# Reading the interface between a minibinder and a CinA C-terminal domain

The target was the CinA C-terminal domain-containing protein from Alkalibacterium sp. 20, possibly a single domain of it.

Target sequence: MEKELTITAAESLTGGAFISLISSDTSAGSVLEGGIVTYSSDKKYKVLKVTRETINKFGVVSPECAIEMAEKSRKMFDADIGVGLTGVAGPSSLENQSPGTVWIGLSYKDEKPFAKHFYFGCERNENKRLAVLNAHELVRRMLLDKPINNQVYFEENR

Starting minibinder, 93 residues: SENFKILQIIKALGLIKYWKYVKKELGDKGMLKKIKKKLKEVLKDLAEMDSSFNEIADLAEKLSDGDDDDDEEIMDKLYKMLKKEMKKLLKKQ

A model of the two together, with the target as the first chain:
């Protein structure tokens, strides 16, 4: 019969929280192939094999890095869906990007990978939580052919 | 596919957990409303794919537009029902 869909992620700012949400239920074993936390720039290169060209030319807070994290994770874990989560949780900036700047990359089978930009503008831990929730919604929209558009799906309001 | 439905259930469970976190720790009423809206959307999509989720989607529609203590009870019930459906999907494995 046809192969069931599987998912993996390469996480930076979220520290494993994306994968943790999936694995929090004992039933995740058929869906989740695993994941990797490449928290430092060096480990994105050394362990996940994001190219030095990408890191040097575009930085780690970039669509290029997010896409490569998604693709490399998908291939590393032999999954159908790879998710790359990179950005600035805060309180300090990184690469002249303000806290709450997040890029989420998606790689799905043989389709062209893409990344979506988000800005949350919250305190550090809320930026991480919002990144996880928006990443899950992005995957849902991709799989259901719903509009991706420019909106932030979950944001802290006033 | 069964795994797609499992992924959507996990997302719904995560939305419920996040709703409880926001209610307890942040008190952000706008966010609470957005999480409820998204949860209803996810569960409606599941019910359109699989009628086993009809009762779950109907219960989610009872979530209020504002602040209501009944919402937490509804969320707890949704959580239990979703975990039960996920276990059924996995027994097919």
């Amino acid at each position: 019969m046809e192969k069931e869909l599987t998912i993996t992620a390469a996480e930076s700012l979220t520290g494993g929280a994306f994968i943790s949400l999936i694995s929090s239920d004992t039933s995740a074993g058929s869906v989740l192939e695993g994941g990797i936390v490449t928290y430092s720039s060096d480990k994105k290169y050394k362990v996940l094999k994001v190219t030095r060209e990408t890191i040097n030319k575009f930085g780690v807070v970039s669509p290029e890095c997010a896409i490569e994290m998604a693709e490399k994770s998908r291939k590393m874990f032999d999954a159908d869906i790879g998710v790359g989560l990179t950005g600035v949780a805060g309180p300090s900036s990184l690469e002249n990007q303000s806290p709450g700047t997040v890029w989420i990359g998606l790689s799905y089978k043989d389709e062209k990978p893409f990344a979506k930009h988000f800005y949350f503008g919250c305190e550090r831990n809320e930026n991480k939580r919002l990144a996880v929730l928006n990443a899950h919604e992005l995957v849902r929209r991709m799989l259901l052919d719903k509009p991706i558009n420019n909106q932030v799906y979950f944001e802290e309001n006033r | 596919s069964e795994n797609f439905k499992i992924l959507q259930i996990i997302k719904a469970l995560g939305l419920i957990k996040y709703w409880k976190y926001v209610k307890k720790e942040l008190g952000d009423k706008g966010m609470l409303k957005k999480i409820k809206k998204k949860l209803k959307e996810v569960l409606k999509d599941l019910a359109e794919m699989d009628s086993s989720f009809n009762e779950i989607a109907d219960l989610a529609e009872k979530l209020s537009d504002g602040d209501d203590d009944d919402d937490e009870e509804i969320m707890d019930k949704l959580y239990k029902m979703l975990k039960k459906e996920m276990k059924k999907l996995l027994k097919k494995q």

The site combined target helices, bearing L21–S24 and E126–L144, with loop residues including E4, L5, D25, S27, S30, V31, K146 and F154. Binder helix 1 ran across this surface, flanked by helices 2 and 4.

All structures, gains, losses and neutral effects described here were computed, not measured. Each trial made one substitution in the binder and was compared with the reference, the best design up to that point.

## 1. L7F

L7F was predicted to be damaging. In helix 1, binder L7 had rested against target V31. The variant could not be placed reliably, so its contacts were unknown, but a rigid aromatic ring may have been too bulky here.

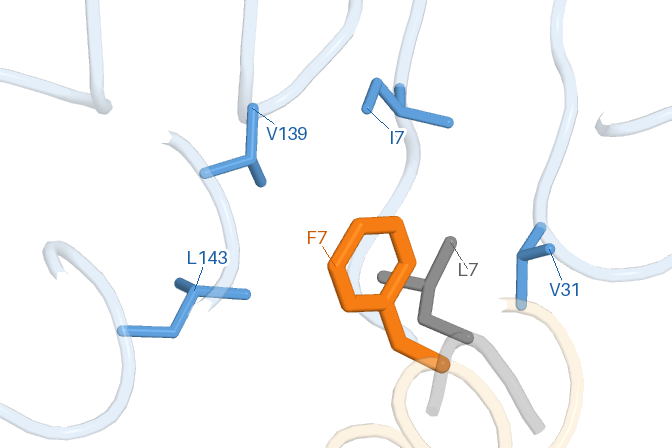
L7F near target I7, V31, V139 and L143, with the old side chain gray, the new one orange and target residues blue. Dashes in these pictures mark polar contacts in a single prediction; the discussion ignores those that don't recur across predictions.

## 2. Q8A

The calculation disfavored Q8A. Binder Q8, also in helix 1, had lain against target R140. No dependable complex emerged with alanine, whose methyl group was probably too short to preserve that contact.

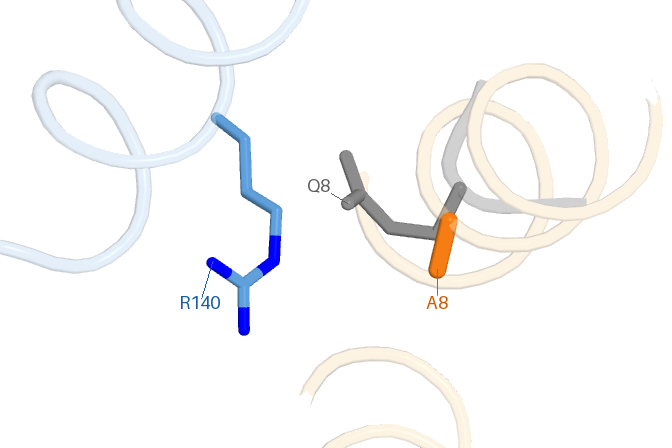
Q8A, overlaid on the reference pose, beside target R140.

## 3. L90V

L90V was predicted to boost binding and became part of the reference. Valine kept the helix 4 contact that leucine had made with target S27, while binder I10 gained packing against target L21. The shorter side chain may have let helix 1 settle more snugly.

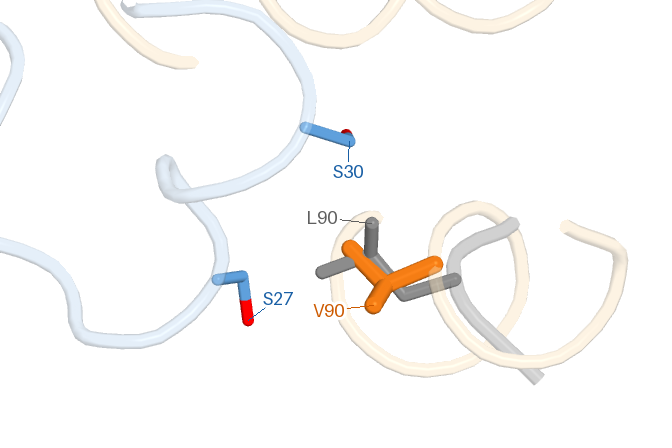
L90V with target S27 and S30.

## 4. S1M

For S1M, the predicted effect was negative. Serine, at the binder's N-terminus, had hydrogen-bonded to target E4. The variant's placement was uncertain, but methionine has no hydroxyl to offer a carboxylate, which could explain the loss.

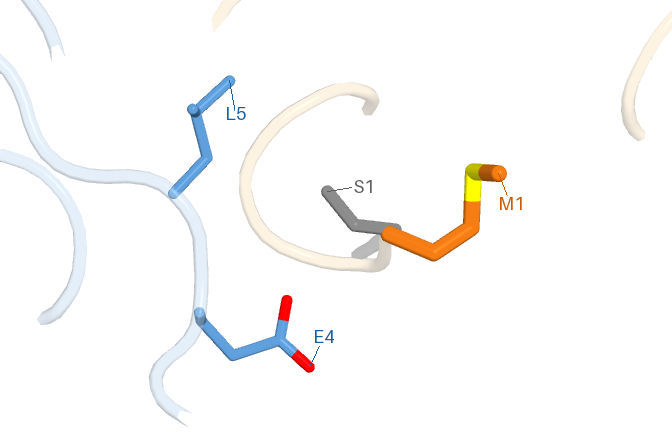
S1M with target E4 and L5.

## 5. M86V

M86V was predicted to stabilize the complex and was carried forward. In helix 4, methionine had touched target D25 and S27, whereas valine touched only S27. Binder I6 gained packing with target S27, and binder L7 with target I22. Less helpfully, binder K11 approached the like-charged target R140, and binder Y18 stopped packing against target E126. As at position 90, trimming helix 4 may have improved how helix 1 sat.

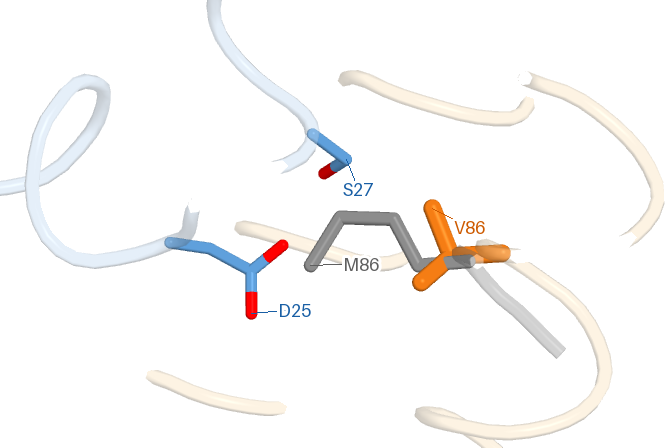
M86V with target D25 and S27.

## 6. I10R

I10R was predicted to diminish binding sharply. Binder I10, in helix 1, had nestled among target L21, I22, D25 and A28, a largely nonpolar patch. Arginine yielded no trustworthy pose. Despite the nearby aspartate, burying a long, charged side chain there was probably costly.

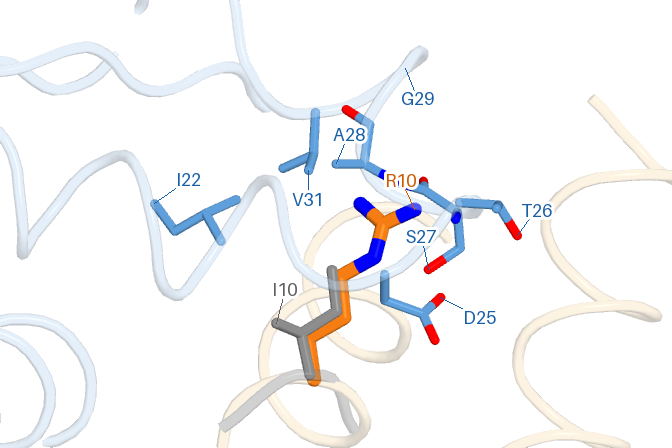
I10R, overlaid on the reference pose, with target I22, D25, A28, V31 and neighboring residues.

## 7. I35V

The calculation favored I35V, which joined the reference. Neither isoleucine nor valine at this helix 2 position touched the target consistently, and binder K34 lost its salt bridge to target E155. The contacts did not explain the gain.

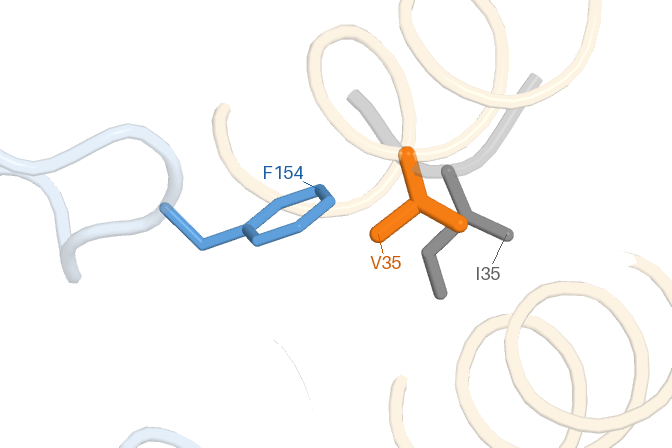
I35V with target F154.

## 8. E2N

E2N was predicted to be tolerated, with essentially no change, and the reference kept glutamate. At the start of binder helix 1, both residues hydrogen-bonded to target E4 through the backbone, an interaction that needs no particular side chain.

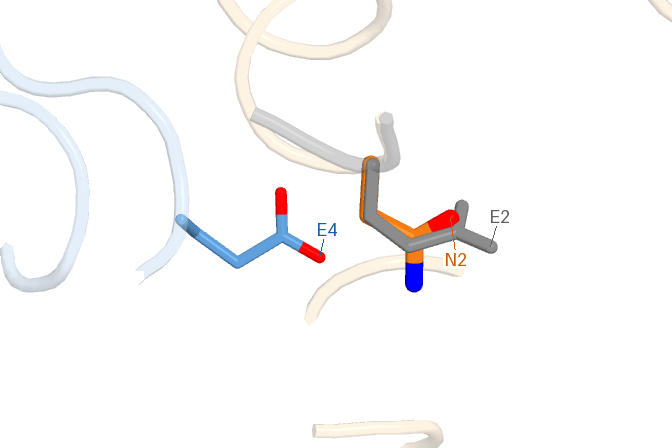
E2N with target E4.

## 9. N3M

N3M was predicted to destabilize the complex severely. Binder N3, in helix 1, had packed against target E4, L5 and V31, with hydrogen bonds to E4, the L5 backbone, and both the backbone and side chain of S30. The variant could not be positioned with confidence. Methionine lacks the amide that presumably organized this network.

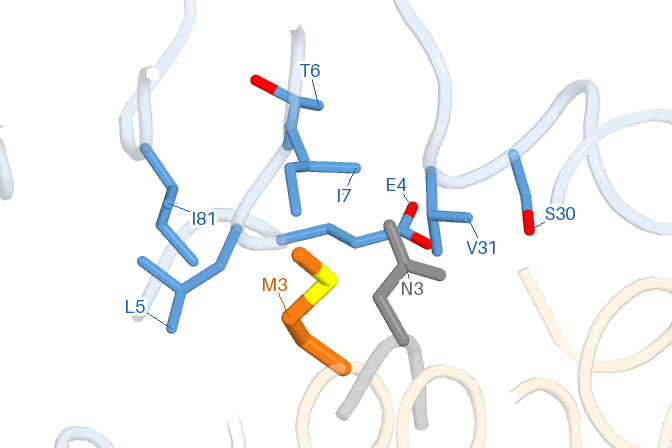
N3M with target E4, L5, S30, V31 and neighboring residues.

## 10. E41D

The predicted effect of E41D was negative. In helix 2, binder E41 had formed a salt bridge with target R140, despite lying near the acidic target E137. Aspartate only grazed R140, and binder M31 lost its packing with target E155. The charge was unchanged, so the missing methylene probably left the carboxylate short of its partner.

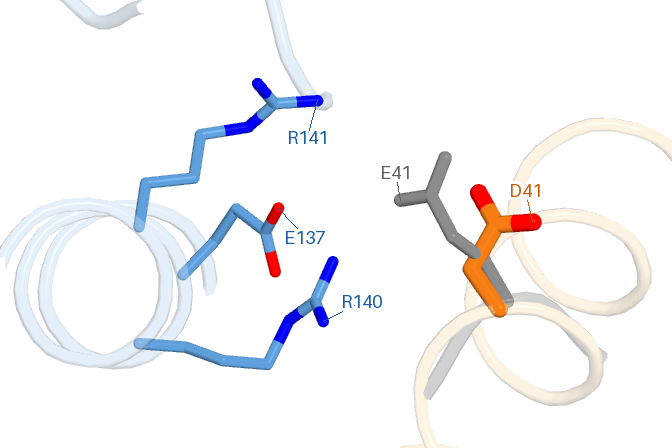
E41D with target E137, R140 and R141.

## 11. D45E

D45E was strongly disfavored by the calculation. Further along helix 2, binder D45 had formed salt bridges with target R140 and K146 and leaned on target L144. Glutamate left the binding mode unresolved, and its extra length may have misplaced the carboxylate. With the previous trial, this suggested that reach mattered as well as charge around target R140.

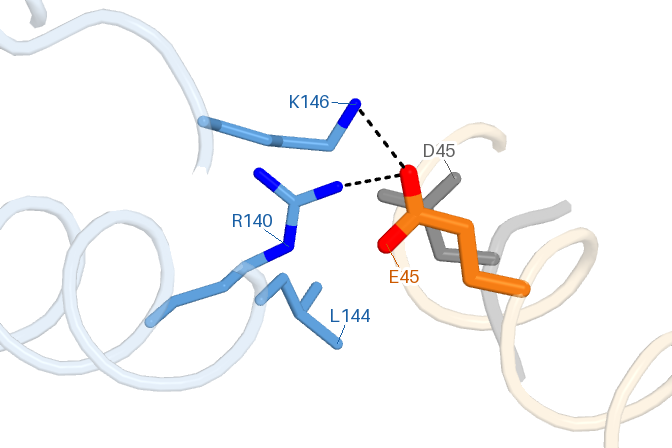
D45E with target R140, L144 and K146.

## 12. N3R

N3R was predicted to be damaging. Arginine retained asparagine's packing with target V31 and its hydrogen bond to the target S30 backbone, and added packing with target T6, but gave up the other contacts. Binder S1 and E2 lost their hydrogen bonds to target E4, and binder Q93 lost its bond to target S30.

New contacts from binder I6, K17 and K34 to target V31, S24 and E155, respectively, did not compensate. Both replacements at position 3 were longer than asparagine, suggesting that this loop suited a compact polar residue.

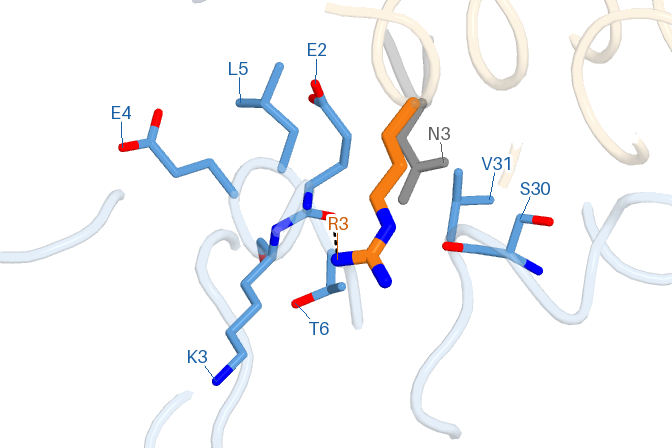
N3R with target E4, L5, T6, S30, V31 and neighboring residues.

## 13. E2I

E2I was predicted to be advantageous and entered the reference. Like glutamate and asparagine, isoleucine made only the backbone hydrogen bond to target E4, so the contacts left the improvement unexplained. Charge removal alone seemed insufficient, since E2N had been neutral.

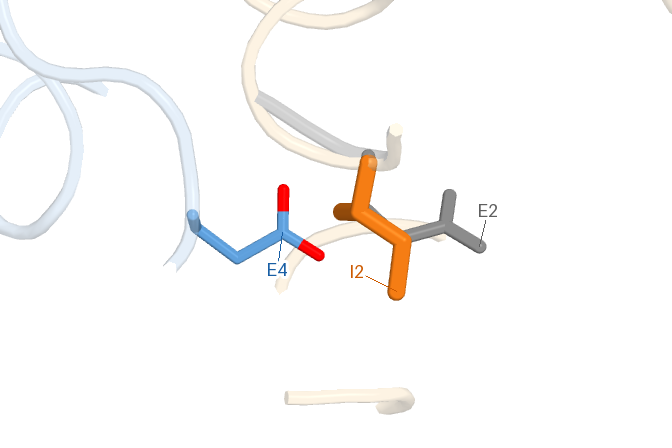
E2I with target E4.

## 14. M49Q

M49Q was predicted to diminish binding greatly. Binder M49, in helix 2, had made no persistent target contact, and the variant had no credible placement, so the contacts offered no explanation. A polar amide might have disturbed the binder's own packing.

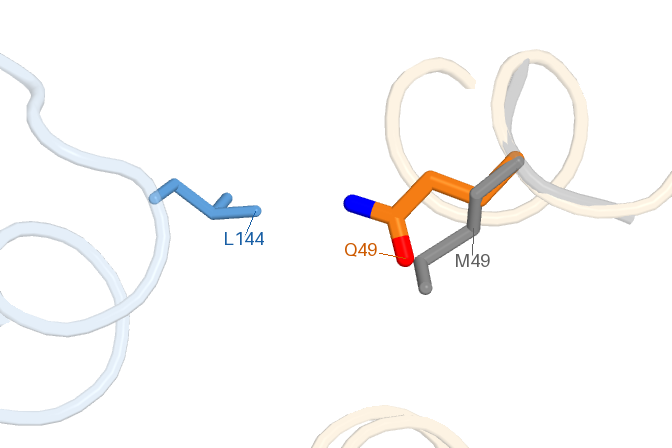
M49Q, overlaid on the reference pose, near target L144.

## 15. K11H

K11H was predicted to stabilize the complex and was retained. In helix 1, lysine had packed against target H136, E137 and R140, with a salt bridge to E137 and a hydrogen bond to the target L133 backbone. Histidine kept the packing with H136 and E137 and hydrogen-bonded to E137. Binder N3, I6 and E41 lost packing with target S30, S27 and R140, respectively. A shorter, mostly uncharged side chain may have satisfied E137 without bringing positive charge near R140.

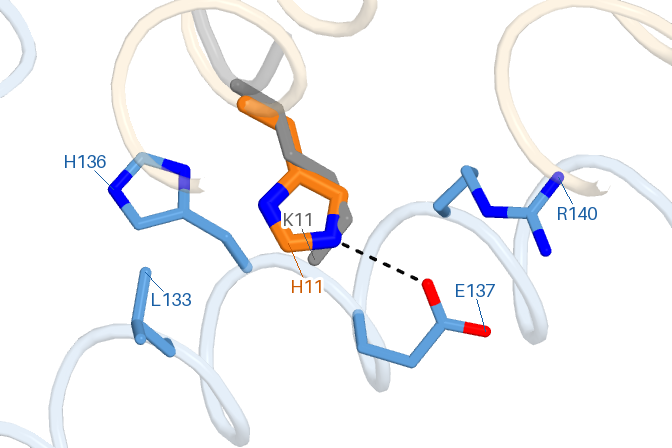
K11H with target L133, H136, E137 and R140.

## The final design

The best design overall carried E2I/K11H/I35V/M86V/L90V. Its predicted binding was far better than that of the starting design, and its interface was modelled with confidence.

Final sequence: SINFKILQIIHALGLIKYWKYVKKELGDKGMLKKVKKKLKEVLKDLAEMDSSFNEIADLAEKLSDGDDDDDEEIMDKLYKMLKKEVKKLVKKQ

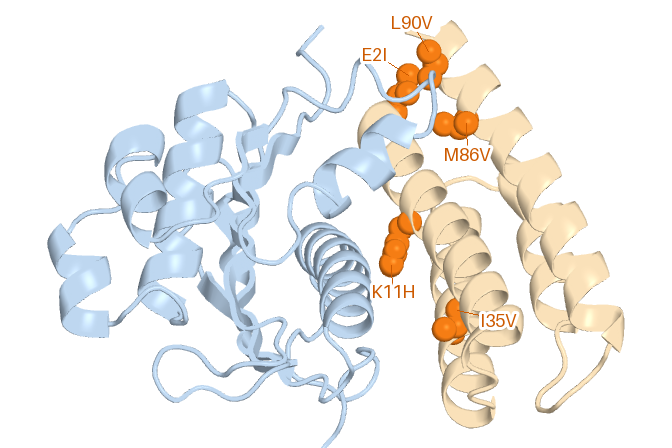
The final complex, with the target pale blue, the binder pale orange and the side chains that differ from the start as orange spheres.

## What this target wants from a binder

Helix 1 carried much of the modelled interface. The predictions favored small polar side chains at binder S1 and N3, facing the target's E4 and S30 loops, and aliphatic ones at L7 and I10, facing target V31, L21 and I22. Binder Q8 was preferred to alanine against target R140, and H11 to lysine beside target E137. Binder F4, L15, Y18 and Y21 added packing but were never varied.

On helix 2, the predictions favored acids of matched length, glutamate at 41 and aspartate at 45, facing target R140, R141 and K146. On helix 4, they favored compact valines at 86 and 90, near target S27. Binder I2, V35 and M49 were also preferred, for reasons the contacts did not reveal.

The calculations argued against long side chains at binder positions 1 and 3, an aromatic ring at 7, arginine at 10, swapping the lengths of the acids at 41 and 45, and glutamine at 49.